A glutamate on one helix of FliT, a flagellar protein from Burkholderiaceae, lies between two heavy-chain loops of the starting antibody Fv. Every structure and binding verdict here comes from computation, with nothing measured.

Target: MNSPLELFSYYEAIAAVTARMLNAARSDDWNQLFKLQTEYERLIDEIRPIDARVVLDEPGRQTKHDLIRRILDNDAGIRELASPRIARLSALIASDRQTRALHDMYGMKPIRN

Starting design: VH: QVQLQESGAELVRPGASVKLSCKASGYTFTSYAINWVKQRPGQGLEWIGNIYPGNGNTNYNQKFKDKATLTVDKSSNTAYIQLSSPTSEDSAVYYCTRGPSGEAYWGQGTTLTVSA VL: DIQLTQSPALMSASPGEKVTMTCSASSSIGRVYWYQQKPRSSPKPWIYLTYNLNSGVPARFSGSGSGTSYSLTISSMEAEDAATYYCQQISSDPPTFGGGTKLELK

The predicted pose of the binder on its target:
Amino acid sequence: MNSPLELFSYYEAIAAVTARMLNAARSDDWNQLFKLQTEYERLIDEIRPIDARVVLDEPGRQTKHDLIRRILDNDAGIRELASPRIARLSALIASDRQTRALHDMYGMKPIRN
Amino acid sequence: QVQLQESGAELVRPGASVKLSCKASGYTFTSYAINWVKQRPGQGLEWIGNIYPGNGNTNYNQKFKDKATLTVDKSSNTAYIQLSSPTSEDSAVYYCTRGPSGEAYWGQGTTLTVSA
Amino acid sequence: DIQLTQSPALMSASPGEKVTMTCSASSSIGRVYWYQQKPRSSPKPWIYLTYNLNSGVPARFSGSGSGTSYSLTISSMEAEDAATYYCQQISSDPPTFGGGTKLELK
């Protein structure tokens, strides 16, 4: 039903939003970060059922891997910048749930062969 | 600023292979697919295919599989479309695009004319 | 291939009028993308994932729909909105575009 192109469109949108969130965090623009967080959460909720249905070949799995790695790298950067304020930033607690969803969809493991 | 700068207009004879280019700037070239779209004068839009520069993966519309070849040069951040054995049916504006996700971008288009 | 049929093919509206145009799919799809194109210019990404306005798109624009029926709405027509609008699906291979709705200022 859903094509790999649609799945990758969602991953690309999420990668773009997290890159903008990282830039907002670097600039101490927390209002912008909260706006982008809402968009990030919506995209994650939408991609989840699509990801469960789409079957990828080996090149497609590599593309998905590369996109998710970029998303997780951006998220880690955001969390590092927000770390001193984590108790005061309830939106980042919600973001942790979205990141865990990405790990579940990708199967984040220490060793990949 | 993300920018996709396409090569200039081309006038070719039928059968003379042609290669159009799309130079990307303002973002990490290997992180996003480049699509190619055909628009014939006064007609609609057709998706030709795409390429992921990071791993070289290509996807083609079956209609264009024997017509178009998509490649990239990562060292120059440039995507290419090569059209084999052009005919008058290949006369069109060709766009390179990034997207169509949340931050989609289109080149300015390259007009190809295949003179019968 | 999924055919997208845009209706009407041609329409006009006076400044201030509400405009609605449709994009109908031959079978159910997930999301659509909208583009605005003016003469001698490339299509501009306008609405992505059915509902979301691209950067720089005026708030008077909105998108809606699901399944086989999608719409673009302008709450109050302005002169600069005169253009051809295309819808696109990428849910099924190959990605396809609608034939366009040309919107003219009355």

Numbering is sequential along each chain. Antibody residues are marked heavy or light, and all others are the target's. That glutamate, Glu12, meets heavy Tyr52 and heavy Ser101, while light Arg31 forms a salt bridge with Glu46.

## Round 1: around Leu5

Heavy Tyr52 hydrogen-bonds to Glu12 and rests against Phe8 and Thr63. Light Pro95 touches Leu5, which heavy Asn50 and light Asp93 only graze. What comes of heavy N50I + heavy Y52V + light D93M + light P95F?

The variant ranks lower, with no reliable binding pose. Losing the tyrosine's contacts may matter, but any of the edits could contribute.

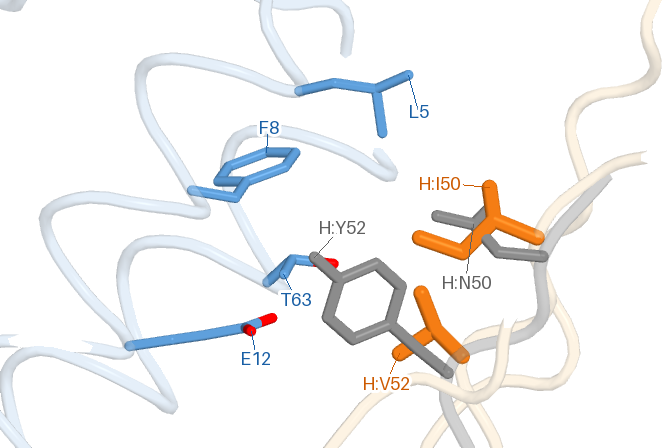
Heavy Y52V and N50I overlaid on the earlier pose near Leu5, Phe8, Glu12 and Thr63, with old side chains gray, new ones orange and target residues blue. Dashes in these pictures mark polar contacts in a single prediction; only those that persist from model to model count as bonds in the text.

## Round 2: a charge near Glu12

Heavy Ala33 brushes Glu12. How does heavy A33R fare?

The rank is essentially unchanged, so the starting design stays. The arginine pairs with Glu12 and touches Phe8, but heavy Tyr52 leaves Phe8 and heavy Tyr32 loses its hydrogen bond to Arg70. Gains and losses may cancel.

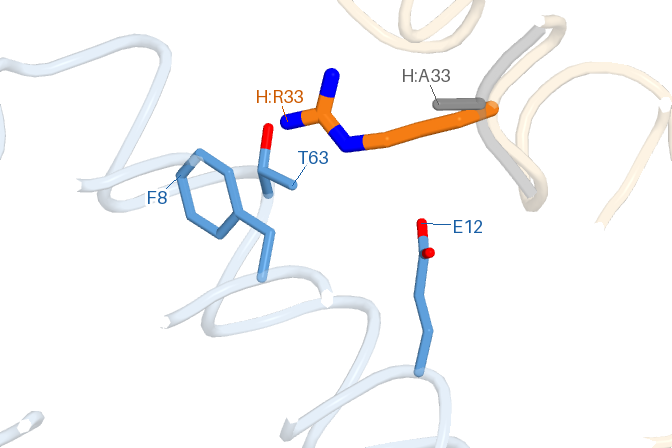
Heavy A33R with Phe8, Glu12 and Thr63.

## Round 3: light position 30

Light Gly30, in CDR-L1, has no lasting contact with FliT. What does light G30R do?

This design is predicted to bind more tightly and is carried forward. The arginine forms a salt bridge with Glu6 and lies along Tyr10 and Ile50. Its charged tip and long hydrocarbon stem probably outweigh repulsion from nearby Arg53.

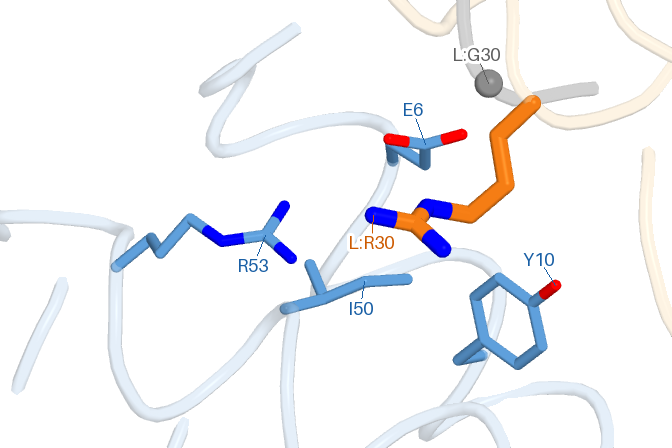
Light G30R with Glu6, Tyr10, Ile50 and Arg53.

## Round 4: both CDR3 loops

Heavy Gly102 skims Ala13 and Ala16. Light Ile90 touches Glu6 and bonds to Ser3 through its backbone. Does heavy G102A + light I90L make a difference?

The pair ranks far higher and becomes the best design so far. The alanine meets Glu12, the leucine reaches Leu5 as well as Glu6, and the Fv repositions, bringing heavy Ser31 and Tyr32 onto Thr63. A closer fit along the helix is plausible, though neither edit can be credited alone.

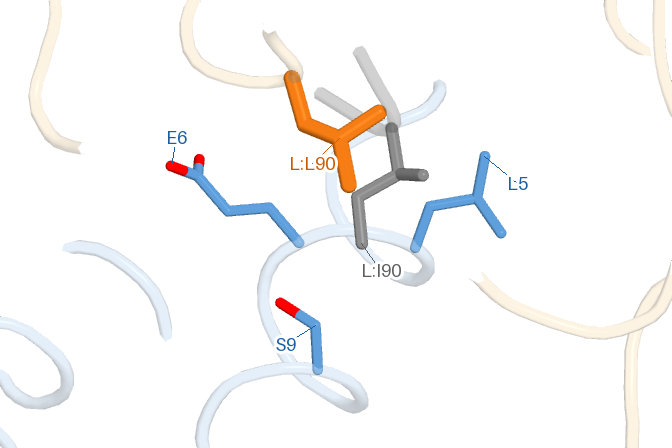
Light I90L with Leu5, Glu6 and Ser9.

## Round 5: the edge of CDR-L2

Light Tyr48, a framework residue, sits against Ala13, and light Leu49 against Tyr10. Where does light Y48S + light L49F land?

It ranks far lower. The phenylalanine touches Tyr10, Ala13 and Leu43, but the serine loses contact and the Fv moves, giving up heavy Ser31's and Tyr32's contacts with Thr63. Local packing apparently cannot repay those losses.

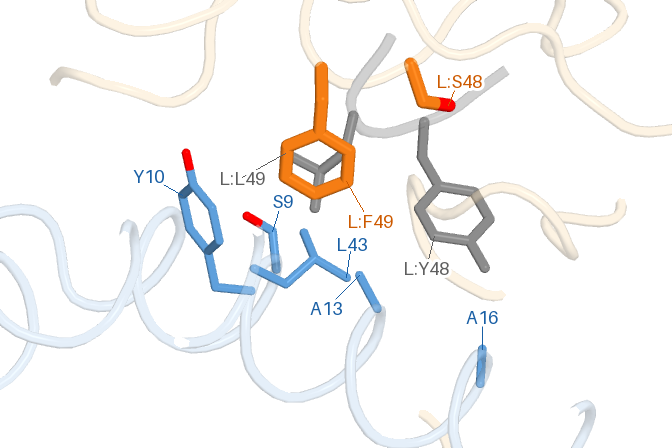
Light L49F and Y48S with Ser9, Tyr10, Ala13, Ala16 and Leu43.

## Round 6: exchanging tyrosines

Heavy Tyr32 leans on Thr63, while light Pro95 grazes Asn2 and Leu5. What follows from heavy Y32N + light P95Y?

Predicted binding is weaker. The new tyrosine bonds to Ser3 and touches Leu5, but the asparagine leaves Thr63 and only brushes Glu12. Losing the ring at Thr63, or the proline's restraint on its loop, may be the cost.

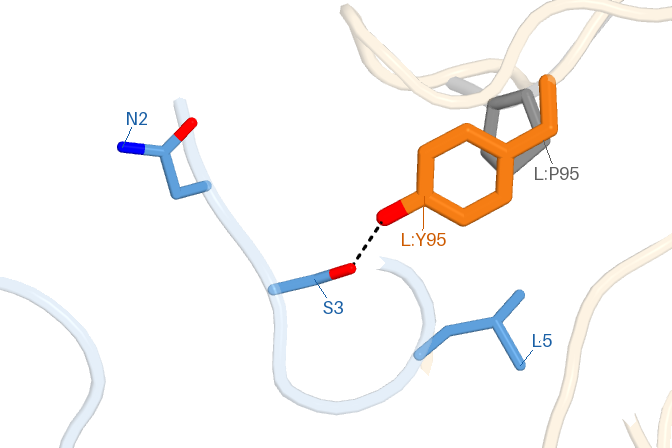
Light P95Y with Asn2, Ser3 and Leu5.

## Round 7: branched side chains

Heavy Thr30 contacts Pro59, and light Leu49 contacts Tyr10. Does heavy T30V + light L49I matter?

The variant ranks lower. The isoleucine keeps Tyr10 and adds Leu43, but the valine loses Pro59, heavy Asn55 loosens at Asp57, and light Arg31 drops its salt bridge with Glu39. These scattered losses probably outweigh the gain.

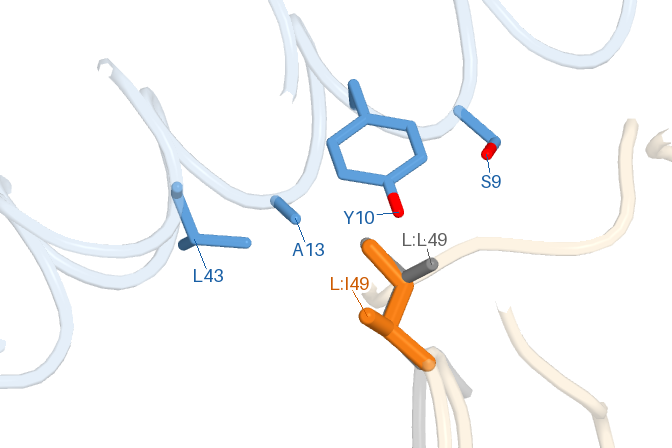
Light L49I with Ser9, Tyr10, Ala13 and Leu43.

## Round 8: acidic side chains

Heavy Ser31 bonds to Thr63, heavy Ala102 touches Glu12, light Arg30 pairs with Glu6, and light Ser91 skims Glu6. How does FliT receive heavy S31E + heavy A102L + light R30D + light S91T?

Binding is predicted to be much weaker, and no dependable pose emerges. An aspartate facing Glu6 could turn attraction into repulsion, though the other edits may share the blame.

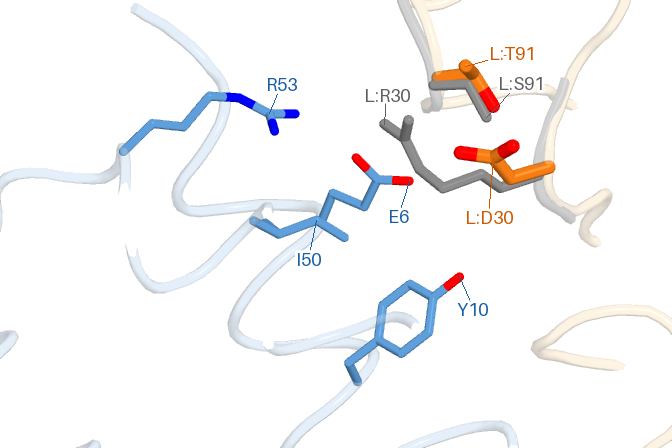
Light R30D and S91T overlaid on the earlier pose near Glu6, Tyr10, Ile50 and Arg53.

## Round 9: across three loops

Heavy Tyr52 touches Pro4, and heavy Asn55 bonds to Asp57. Heavy Glu103 pairs with Arg70, while light Leu90 covers Leu5 and Glu6. What happens with heavy Y52L + heavy N55R + heavy E103Y + light L90F?

The design ranks far lower, and its placement is uncertain. Removing the Arg70 salt bridge or crowding Leu5 could be responsible.

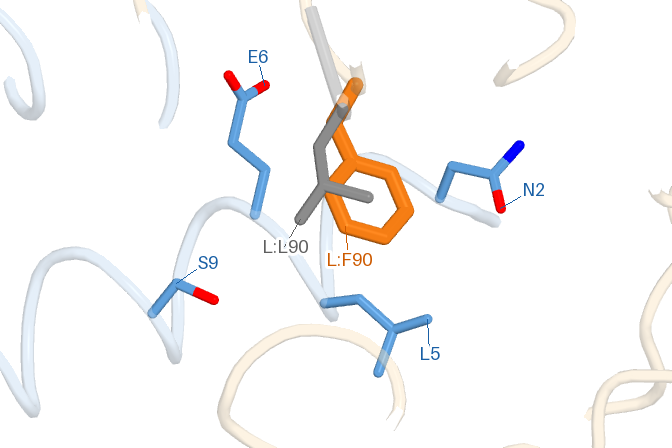
Light L90F with Asn2, Leu5, Glu6 and Ser9.

## Round 10: CDR-H3 and beyond

Heavy Ser31 bonds to Thr63, heavy Pro100 grazes Ser9, heavy Ala102 meets Glu12, and light Asp93 bonds to Asn2's backbone. What is the effect of heavy S31Y + heavy P100L + heavy A102G + light D93S?

Much weaker binding is predicted. The Fv settles differently, with the tyrosine at Arg70, neither edited CDR-H3 residue in steady contact, and the Asn2 bond gone. A looser hold around Glu12 may contribute.

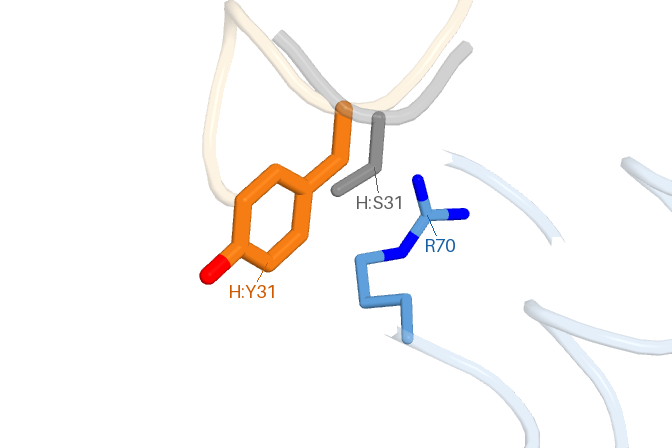
Heavy S31Y near Arg70, with the old binder overlaid on the new pose.

## Round 11: near Ser9 and Glu39

Heavy Asn35 touches Leu5. Light Arg31 pairs with Glu39 and Glu46, light Tyr33 bonds to Ser9, and light Ser91 brushes Glu6. How does heavy N35Y + light R31K + light Y33S + light S91G compare?

It ranks far lower. In an altered pose, the new tyrosine still touches Leu5, but the lysine keeps only the Glu46 salt bridge and light Ser33 makes no steady contact. Arginine's broad tip and tyrosine's reach probably suited this surface better.

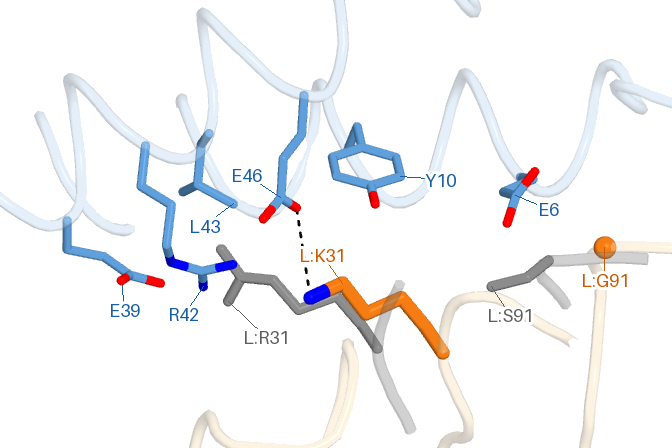
Light R31K and S91G with Glu6, Tyr10, Glu39, Arg42, Leu43 and Glu46.

## Round 12: larger residues in the CDR3 loops

Heavy Gly99 skims Leu5, and light Asp93 holds Asn2. What does heavy G99N + light D93Y bring?

The variant is predicted to bind far more weakly. The asparagine bonds to Glu12 and the tyrosine touches Leu5, but the Fv shifts and loses contacts with Pro4, Asp57 and Thr63. The added bulk may displace it.

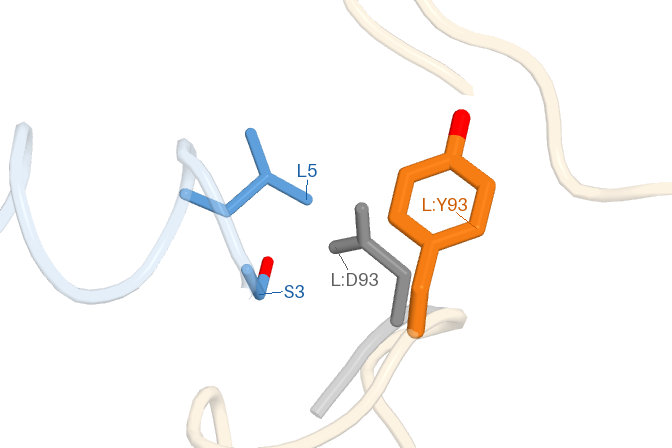
Light D93Y near Ser3 and Leu5, with the old binder overlaid on the new pose.

## Round 13: near Thr63, Glu12 and Glu39

Heavy Ser31 bonds to Thr63, heavy Pro100 grazes Ser9, heavy Ser101 bonds to Glu12, and light Asn52 bonds to Glu39. Where does heavy S31Y + heavy P100S + heavy S101A + light N52L rank?

It ranks higher and becomes the best design so far. In a new pose, heavy Tyr31 lies against Gln62 and Asp66, heavy Tyr32 bonds to Asp66 and Arg70, and light Leu52 covers Glu39 and Leu43. Heavy Ser100 and Ala101 both bond to Glu12 through their backbones, plausibly helped by replacing proline, which lacks an amide hydrogen. Heavy S31Y also appeared in round 10, so its value may depend on the accompanying edits.

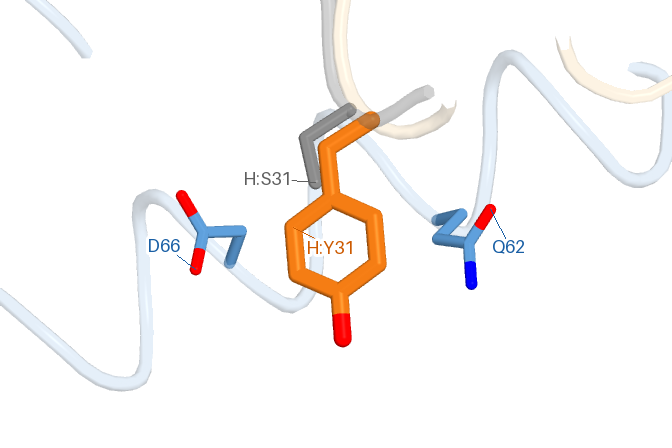
Heavy S31Y near Gln62 and Asp66, with the old binder overlaid on the new pose.

## Round 14: around Glu6

Light Arg30, Leu90 and Ser91 all meet Glu6, and light Tyr51 bonds to Glu39. What results from light R30Q + light Y51F + light L90S + light S91N?

Predicted binding weakens sharply. The glutamine cannot form the salt bridge, the phenylalanine lacks a hydroxyl for Glu39, and the serine loses Leu5. The asparagine's new contacts with Met1 and Ser3 apparently fail to compensate.

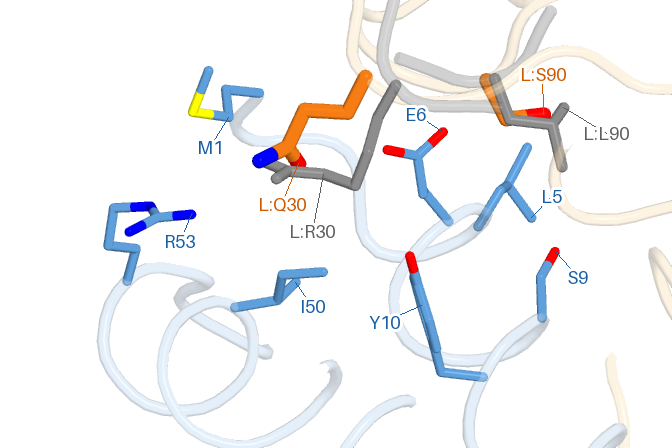
Light R30Q and L90S with Met1, Leu5, Glu6, Ser9, Tyr10, Ile50 and Arg53.

## Round 15: rings and positive charges

Heavy Tyr31 touches Gln62 and Asp66. Light Arg30 pairs with Glu6, light Tyr48 touches Ala13, and light Leu49 touches Tyr10. How does heavy Y31F + light R30K + light Y48R + light L49I turn out?

It ranks far lower. The Fv moves, placing the phenylalanine at Arg70 and the lysine beside like-charged Arg53, away from Glu6. The new arginine and isoleucine reach Glu46, but heavy Tyr32 leaves Thr63 and Asp66. The rearrangement likely costs more than it gains.

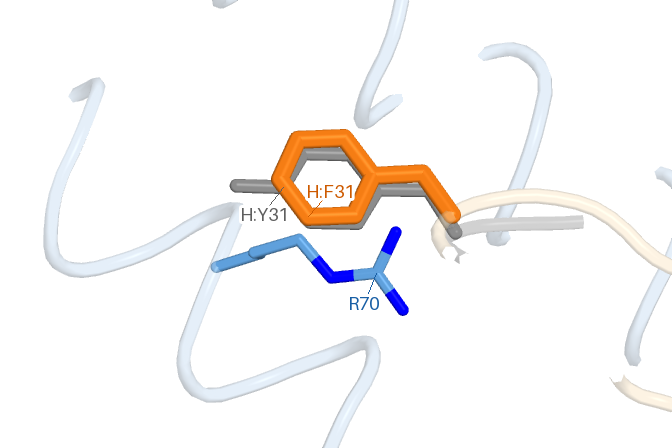
Heavy Y31F near Arg70, with the old binder overlaid on the new pose.

## What FliT wants

The best design overall comes from round 13 and ranks far higher than the start, with a confidently predicted interface. It carries heavy S31Y + P100S + S101A + G102A and light G30R + N52L + I90L.

Final design: VH: QVQLQESGAELVRPGASVKLSCKASGYTFTYYAINWVKQRPGQGLEWIGNIYPGNGNTNYNQKFKDKATLTVDKSSNTAYIQLSSPTSEDSAVYYCTRGSAAEAYWGQGTTLTVSA VL: DIQLTQSPALMSASPGEKVTMTCSASSSIRRVYWYQQKPRSSPKPWIYLTYLLNSGVPARFSGSGSGTSYSLTISSMEAEDAATYYCQQLSSDPPTFGGGTKLELK

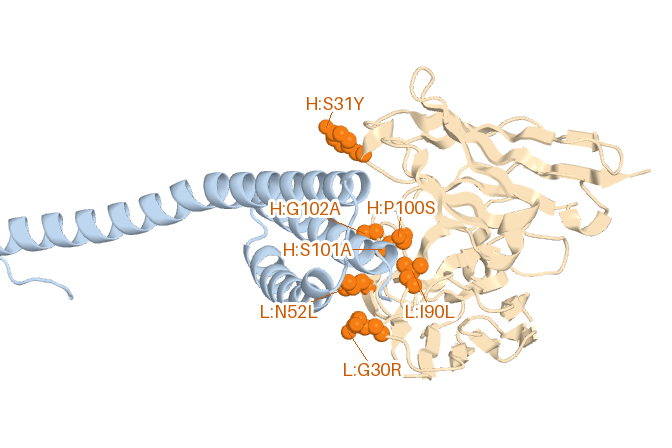
The final complex, with the target pale blue, the binder pale orange and side chains that differ from the start as orange spheres.

The predictions most clearly favor arginine at light 30, pairing with Glu6 and lying along Tyr10 and Ile50. Other preferences rest on combined edits. Glu12 suits small residues at heavy 100 to 102 that offer backbone hydrogen bonds. Tyrosines at heavy 31 and 32 cover the helix from Gln62 to Arg70, where heavy Glu103 adds a salt bridge. Leucines at light 90, 49 and 52 meet Leu5, Tyr10 and Leu43 respectively. Light Arg31 serves Glu46, and tyrosines at light 33, 48 and 51 serve Ser9, Ala13 and Glu39.

The predictions argue against an acid facing Glu6, shrinking the contacting tyrosines, or adding bulk at light 93 and 95, near Leu5. They also discourage trading established contacts for a new one, since even an added salt bridge can leave the rank unchanged.